Designing a minibinder against a Streptomyces response regulator

How does a small protein grip a surface that offers so little to hold? Our site, on a DNA-binding response regulator from Streptomyces, is a helical patch of alanines and larger hydrophobic residues, bordered by charges and a loop. A binder must cover the greasy part while accommodating its polar edges. Every structure and outcome here is computed, and no experiment backs them.

The target sequence: MTRALVAGEQRMLREAIAAALGLEDGVKVVAQAASGQEAVSAARVCGPEVALISTRLPGAADGREPPCGDGIDTIHALRLAVPGCRSLVVFGGAPGPGQVRSALLAGAAGYVHTGLPFADLVAGVHAVAAGHAVGDPEVLRAARRIGRSPLSGRERQILRRVATGADTADIARELSLTVGTVRNHLSAAVRKLAARTSVDAVRIAADHDWLRDPG

The starting binder, our first baseline: MKKEKRKKKMSKLLEKLFKNFEEDGGDLSNEKQQKELAKQITQILIKFFNDPELDNFSEEEVEDYILRKINQ

Computed backbone of the complex, before any changes:
Amino acid sequence: MTRALVAGEQRMLREAIAAALGLEDGVKVVAQAASGQEAVSAARVCGPEVALISTRLPGAADGREPPCGDGIDTIHALRLAVPGCRSLVVFGGAPGPGQVRSALLAGAAGYVHTGLPFADLVAGVHAVAAGHAVGDPEVLRAARRIGRSPLSGRERQILRRVATGADTADIARELSLTVGTVRNHLSAAVRKLAARTSVDAVRIAADHDWLRDPG
Amino acid sequence: MKKEKRKKKMSKLLEKLFKNFEEDGGDLSNEKQQKELAKQITQILIKFFNDPELDNFSEEEVEDYILRKINQ
């Protein structure tokens, strides 16, 4: 009997997943959580073998604004707090290798996404409980090959703002830098990523999940 | 035989979701609440569960089926 925790912000969806898993032979849902904080607390009490973690899971239910990758931070916290609990990440669509790499570095045993049939989620829970990696093997291999980000903290900050449509004057104002300094950081980021343009640099960095705050 | 087991699982899942709705203070006899619940469950089944047995049905058809189950 695999003991599972289901963590997701949306109550109806979380309850549906828990109910559907409870109908499967060999799975018992022992806890549900609406936030990372709740997930860690419940896991300490219930001792689940597998935690199903939505990537959109907020860190706390009180409306604090998480920086990014809400569910990824929860995986890391669970690994530290309850080492016997393995995490299976649920993405809201087929993830790129960069997103998967971030989950693996946090300690996830694997991933699934909402574009897959529910039977694949059930199979994933069993496989994680059995100690197997879960996810598209090609994506998992690509994720393991992604290196550390070559971007400085400033370069990442600037590229994130380019991604939202800010021009160099806006970025300089927001970060209390000169326009020249912003351009130098952009030029360095473009070079480091072997990009053709700053827009291309944003695309490459996003594909590798290098714009995410390291925490 | 496998299709029959899947139909029974679907019925049991719906029964649990309806029970959970009532336990959370919902009123299954209220027409507006019935429609909202059926819409929410339809989105879960189509978008998140992605059950291949539903591939041949429109969202409206799935929603109508769930409404009928609520009223059984």
């Amino acid at each position: 009997m695999t003991r599972a925790l289901v963590a997701g912000e949306q109550r109806m969806l979380r309850e549906a997943i828990a109910a559907a898993l409870g109908l499967e032979d060999g799975v018992k849902v022992v806890a549900q959580a609406a936030s990372g904080q709740e997930a860690v607390s419940a896991a300490r009490v219930c001792g689940p073998e597998v935690a199903l973690i939505s990537t959109r899971l907020p860190g706390a239910a009180d409306g604090r604004e998480p920086p990014c990758g809400d569910g990824i931070d929860t995986i890391h916290a669970l690994r530290l707090a309850v080492p016997g609990c393995r995490s299976l990440v649920v993405f809201g669509g087929a993830p790129g290798p960069g997103q998967v790499r971030s989950a693996l570095l946090a300690g996830a045993a694997g991933y699934v996404h909402t574009g897959l049939p529910f039977a694949d989620l059930v199979a994933g829970v069993h496989a994680v409980a059995a100690g197997h990696a879960v996810g598209d093997p090609e994506v998992l291999r690509a994720a393991r090959r992604i290196g550390r980000s070559p971007l400085s903290g400033r370069e990442r900050q600037i590229l994130r703002r380019v991604a939202t449509g800010a021009d160099t004057a806006d970025i300089a104002r927001e970060l209390s830098l000169t326009v020249g300094t912003v351009r130098n950081h952009l030029s360095a980021a473009v070079r480091k990523l072997a990009a053709r343009t700053s827009v291309d640099a944003v695309r490459i960095a996003a594909d590798h999940d290098w714009l995410r705050d390291p925490g | 035989m496998k299709k029959e087991k899947r139909k029974k699982k679907m019925s049991k899942l719906l029964e649990k979701l309806f029970k959970n709705f009532e336990e959370d203070g919902g009123d299954l006899s209220n027409e507006k609440q019935q429609k909202e619940l059926a819409k929410q469950i339809t989105q879960i089944l189509i978008k998140f569960f992605n059950d291949p047995e539903l591939d041949n049905f429109s969202e409206e058809e799935v929603e109508d089926y769930i409404l009928r189950k609520i009223n059984q």

Target residues are always marked as such; all others belong to the binder, which meets the site with two helices and a loop.

L13 rests on target A19 and A20, D24 forms a salt bridge with target R11, and I44 covers target M12, L13 and A16. Does combining L13Y, D24Q and I44R help or hurt?

Prediction: It hurts badly, and no reliable binding arrangement emerges. Arginine over a hydrophobic patch is a plausible cause, as is a bulky tyrosine against the alanines, but the mutations cannot be separated.

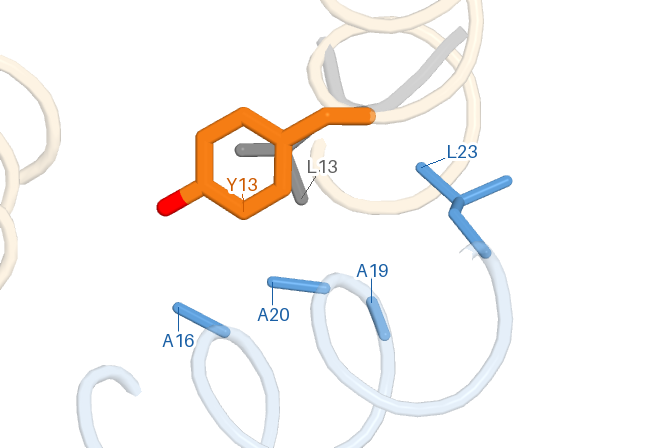
L13Y, laid onto the earlier design's pose, with target A16, A19, A20 and L23; in close-ups the old side chain is gray, the new one orange and the target blue. In every panel, a dashed line is a polar contact in that particular model; the text goes by what most predictions agree on, which may be fewer bonds.

Take D24Q alone. The aspartate pairs with target R11 but also lies near the like charge of target E15. If this design were built, would it beat the baseline?

Prediction: Probably not; they would be about even. Glutamine still touches target R11, and losing an attraction and a repulsion together may cancel out. We keep the starting design.

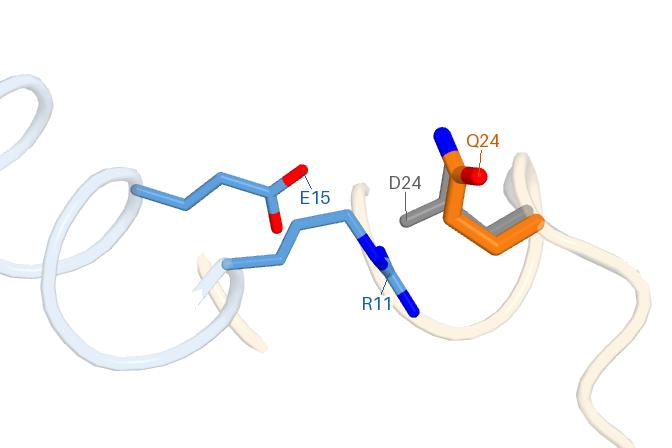
D24Q with target R11 and E15.

F48, in the second helix, lies against target L13 and T114. Is binding up, down or flat after F48L?

Prediction: Down. Leucine keeps target L13 and reaches target I17, but loses target T114, while F49 loses target I17. A flat ring may span this space better than a branched chain.

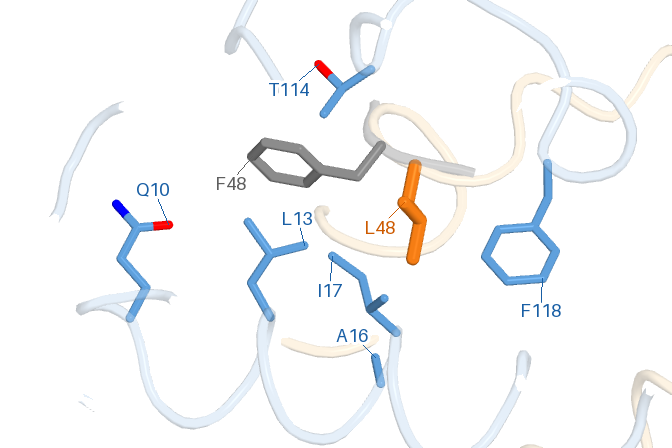
F48L with target Q10, L13, A16, I17, T114 and F118.

K16, in the first helix, lies across target A19 and L23. What does K16I do to complex formation?

Prediction: Complex formation is favoured. Isoleucine touches the same residues, probably supplying a better hydrophobic surface without bringing a charge along. This design becomes the baseline.

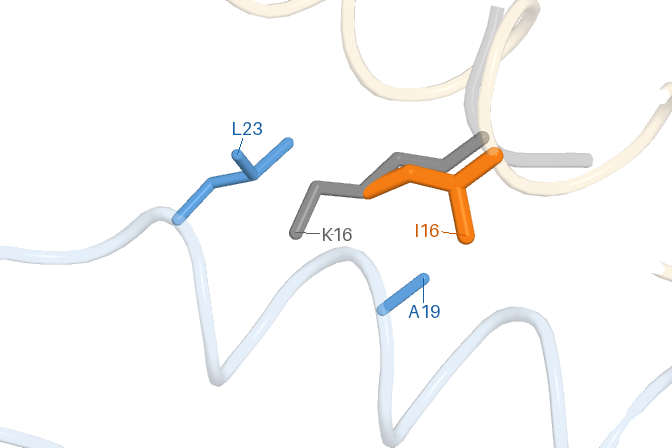
K16I with target A19 and L23.

F48 meets target L13 and T114. In the loop, F49 covers target A16, I17, A20 and F118 and makes a backbone hydrogen bond to target F118, while N50 bonds to the backbone of target G115. After F48H, F49L and N50R, does binding go down?

Prediction: No, it goes up. H48 and L49 keep their predecessors' packing partners. R50 retains the bond to target G115, also leans against it, and takes over the backbone bond to target F118. Q40 newly reaches target M12. The loop may be better seated, though no single mutation can claim the credit. All three join K16I in the baseline.

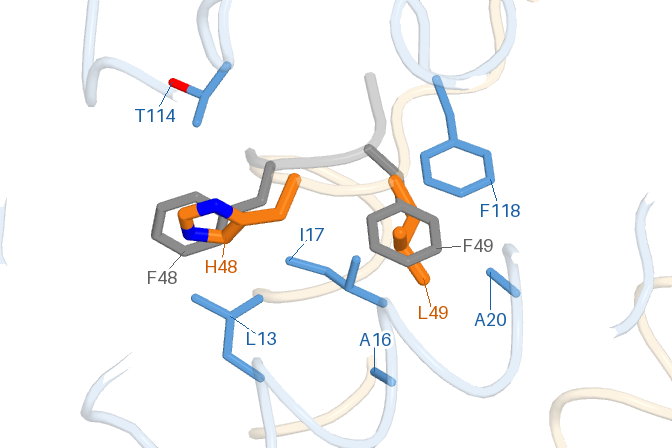
F49L and F48H with target L13, A16, I17, A20, T114 and F118.

F21 and E23 have no lasting contact with the target, and K47 only grazes target T114. Do F21Y, E23K and K47H help or hurt?

Prediction: Neither. Y21 brushes target M12, K23 stays clear, and H47 grazes target T114 as before. These positions seem too peripheral to matter much, and the baseline stays.

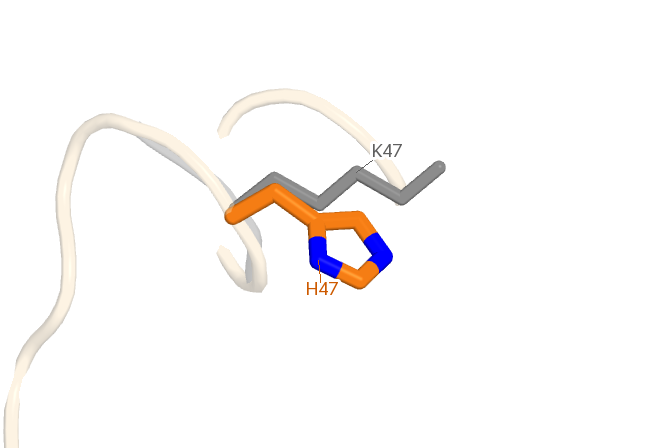
K47H, with no target residue close enough to be drawn.

I16 covers target A19 and L23, K47 skims target T114, and R50 bonds to target G115 and F118. Would a design with I16K, K47H and R50L beat the baseline?

Prediction: Probably not; it would fall far short. K16 touches only target A19, H47 still skims target T114, and L50 rests on target P117 with both hydrogen bonds gone. Since K47H was just tolerated, undoing the earlier gain at 16 and loosening the loop are the likelier causes.

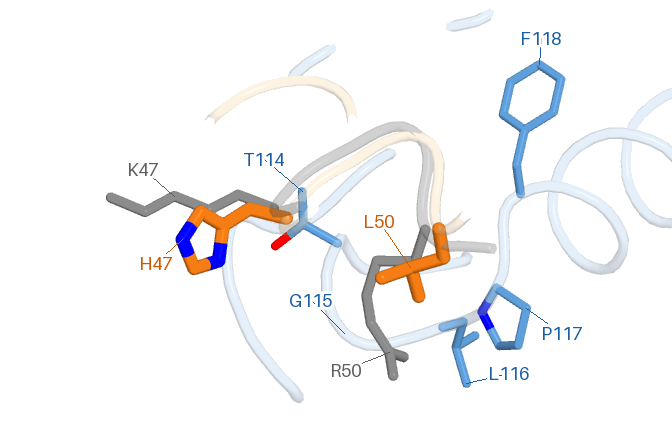
R50L and K47H with target T114, G115, L116, P117 and F118.

D24 touches and pairs with target R11, I41 has no regular partner, and K47 skims target T114. Up, down or flat after D24Y, I41L and K47H?

Prediction: Sharply down. Y24 lies against target R11 without a salt bridge, L41 brushes target M12, H47 brushes target F118, and R50 stops leaning on target G115. Glutamine gave up that salt bridge harmlessly, so added bulk or shifted packing may be more to blame.

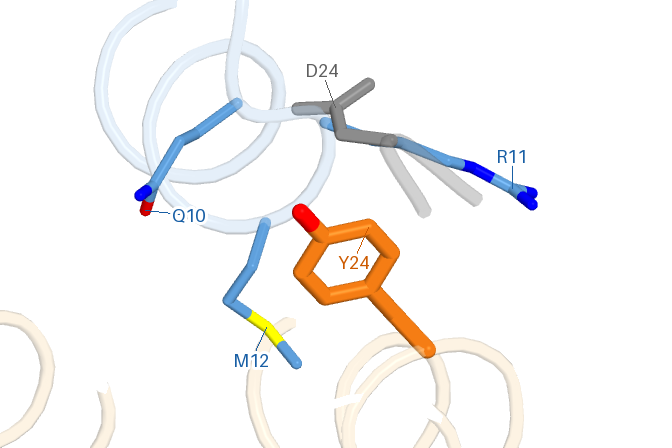
D24Y, with the old binder laid onto the new pose, beside target Q10, R11 and M12.

N20 grazes target E15, L37 rests on target M12, and I44 covers target M12, L13 and A16. How do N20K, L37S and I44H affect complex formation?

Prediction: It is strongly disfavoured, with no dependable pose to inspect. Two hydrophobic partners of target M12 turn polar at once, which may outweigh any attraction between the new lysine and target E15.

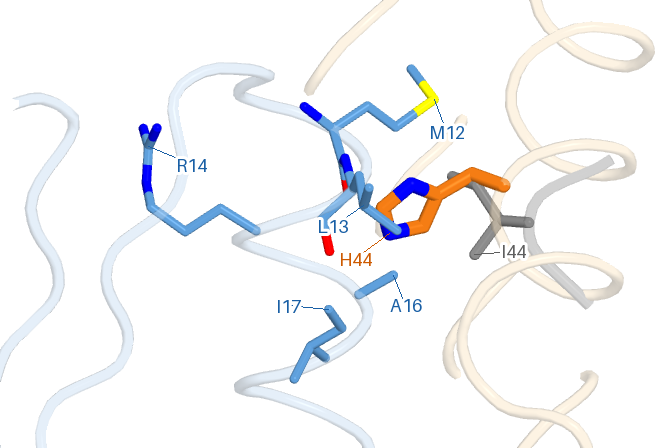
I44H, laid onto the earlier design's pose, with target M12, L13, R14, A16 and I17.

E23 makes no persistent contact with the target. After E23K alone, does binding go down?

Prediction: No, it stays about level. Lysine finds no partner either, which probably explains why even a charge reversal passes unnoticed. The baseline keeps E23.

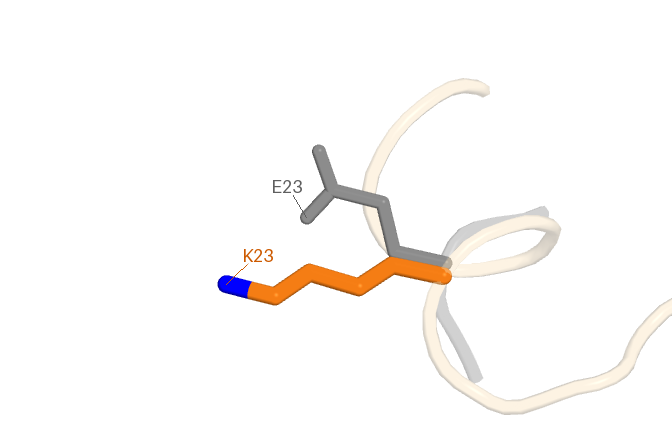
E23K, with no target residue near enough to show.

L17 sits on target A16, D24 pairs with target R11, and L37 touches target M12. Do L17T, D24E and L37I help or hurt?

Prediction: They hurt a great deal. E24 keeps the salt bridge and I37 keeps target M12, but T17 trades target A16 for target M12. Binder L13 moves from target A19 and A20 to target A16, and R50 loses its bond to target G115. The first helix appears to slip, perhaps because threonine fills less space than leucine.

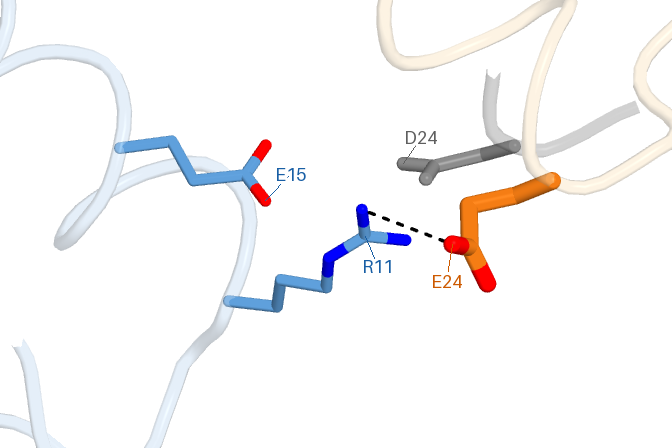
D24E with target R11 and E15.

K12 lies along target L23, I44 covers target M12, L13 and A16, and R50 holds target G115 and F118. If we built K12F, I44F and R50Q together, would they beat the baseline?

Prediction: Probably not; they would fall far behind, and the model finds no convincing complex. Phenylalanine is hydrophobic but may be too large at 44, although either other mutation could also be responsible.

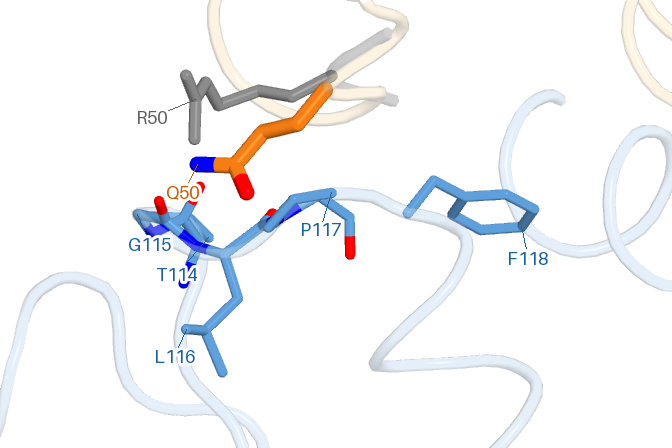
R50Q, laid onto the earlier design's pose, with target T114, G115, L116, P117 and F118.

L17 touches target A16, Q40 touches target M12, and I44 spans both along with target L13. Up, down or flat after L17V, Q40E and I44V?

Prediction: Far down. V17 touches target M12 and A16, and E40 keeps target M12, but V44 retains only target L13, and R50 no longer leans on target G115. Shortening two central side chains probably leaves the patch underfilled, and the new charge may add to the cost.

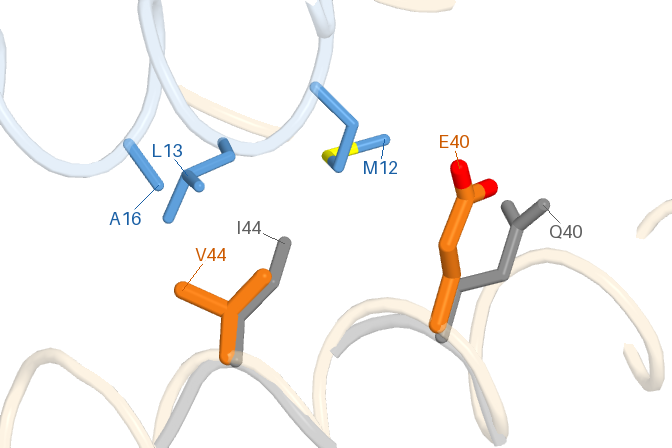
I44V and Q40E with target M12, L13 and A16.

D24 pairs with target R11, H48 meets target L13 and T114, and R50 bonds to target G115 and F118. What do D24S, H48F and R50Q do to complex formation?

Prediction: It is heavily disfavoured, and the binder's placement becomes uncertain. Phenylalanine served at 48 in the starting design, though beside a different loop. R50Q recurs here, which casts suspicion on it without isolating it.

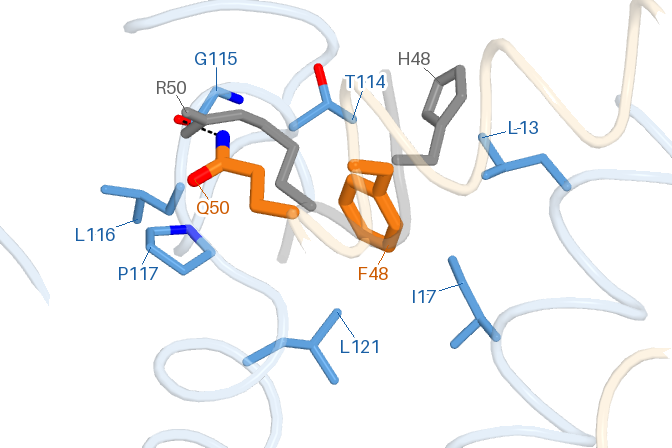
R50Q and H48F with target L13, I17, T114, G115, L116, P117 and L121.

M1, at the binder's amino terminus, has no settled contact with the target. Does binding go down after M1S?

Prediction: No, it holds about steady. Serine is equally uninvolved, so the interface probably feels nothing. The baseline is unchanged.

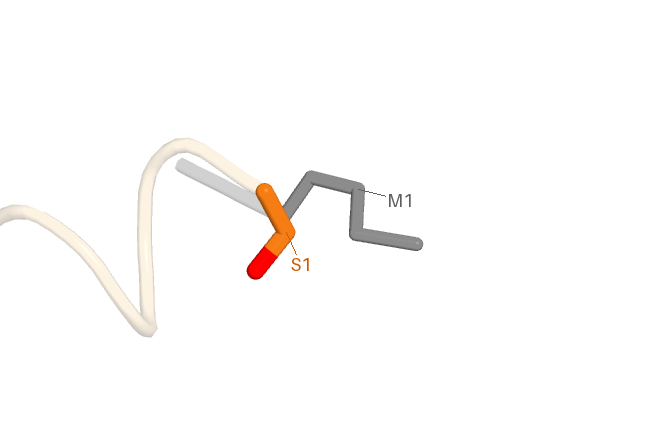
M1S, with no target residue within drawing range.

N20 brushes target E15, while L37 and Q40 both lie against target M12. Do N20L, L37R and Q40N help or hurt?

Prediction: They hurt severely, leaving no trustworthy pose. A charge at 37 and a shorter side chain at 40 may together strip target M12 of its cover.

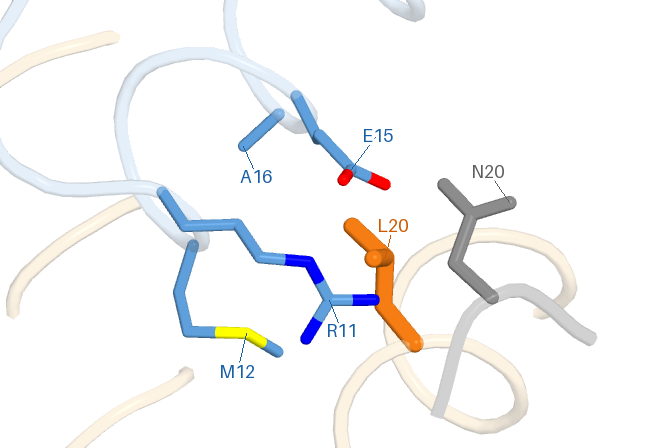
N20L with target R11, M12, E15 and A16.

L17 rests on target A16. Would L17F alone beat the baseline?

Prediction: Probably not; it would fall well short, by a large margin. F17 still touches target A16, and K5 gains a salt bridge with target D25, but L37 loses target M12 and R50 loses its hold on target G115. The ring probably wedges the surfaces apart, so that one local change costs distant contacts.

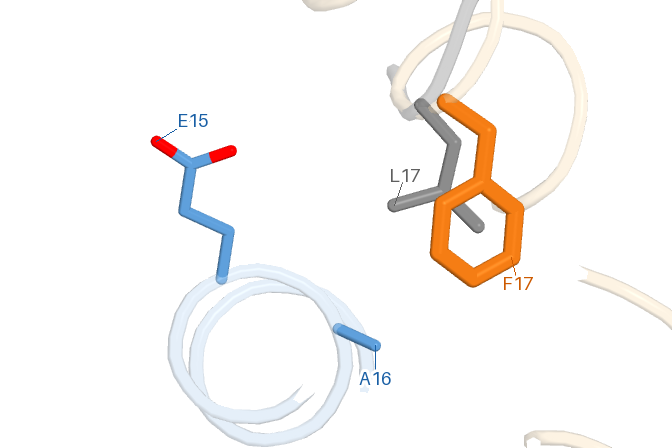
L17F with target E15 and A16.

L13 covers target A19 and A20, L37 touches target M12, and L49 meets target A16, I17, A20 and F118. Up, down or flat after L13F, L37K and L49R?

Prediction: Steeply down, with no credible bound structure. Two charges now occupy hydrophobic contact positions and a larger ring faces the alanines; any of these could be the cause.

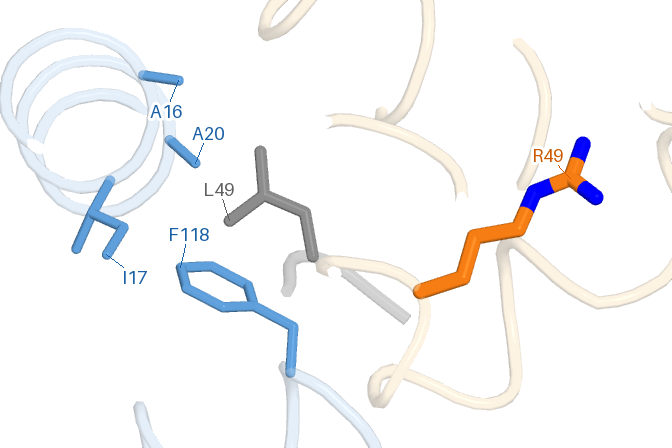
L49R, laid onto the earlier design's pose, with target A16, I17, A20 and F118.

The best design overall therefore carries K16I, F48H, F49L and N50R. It is predicted to bind far better than the starting design, with a confidently modelled interface.

Its sequence: MKKEKRKKKMSKLLEILFKNFEEDGGDLSNEKQQKELAKQITQILIKHLRDPELDNFSEEEVEDYILRKINQ

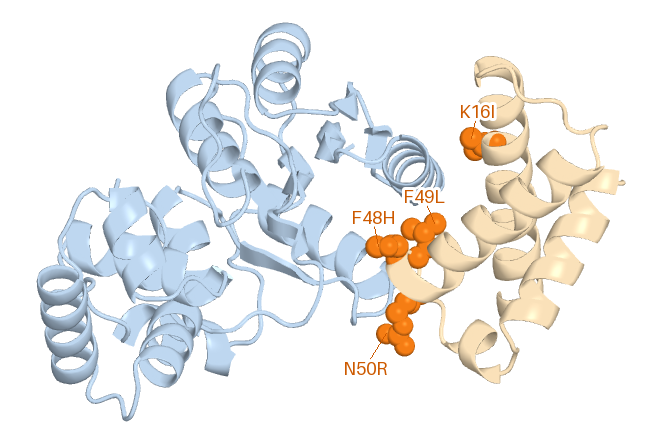
The whole final complex, with the target pale blue, the binder pale orange and side chains that differ from the start as orange spheres.

So what does this target want? The predictions favour medium-sized aliphatic side chains over its hydrophobic patch: L13 and I16 around target A19, A20 and L23, L17 on target A16, L37 and I44 around target M12, and L49 reaching target I17 and F118. Single mutations support isoleucine over lysine at 16 and leucine over phenylalanine at 17; the other preferences rest on combined changes.

Toward the target's loop, the predictions favour a ring at 48 spanning target L13 and T114, and R50 bonding to the backbone at target G115 and F118, with H48, L49 and R50 supported as a set. At the rim, K9 pairs with target E24, while 24 accepts aspartate or, in the starting design, glutamine beside target R11. Positions 1, 21, 23 and 47 appear tolerant. What the predictions counsel against is putting charges, polar groups or extra bulk into the aliphatic centre, or shortening the side chains that fill it.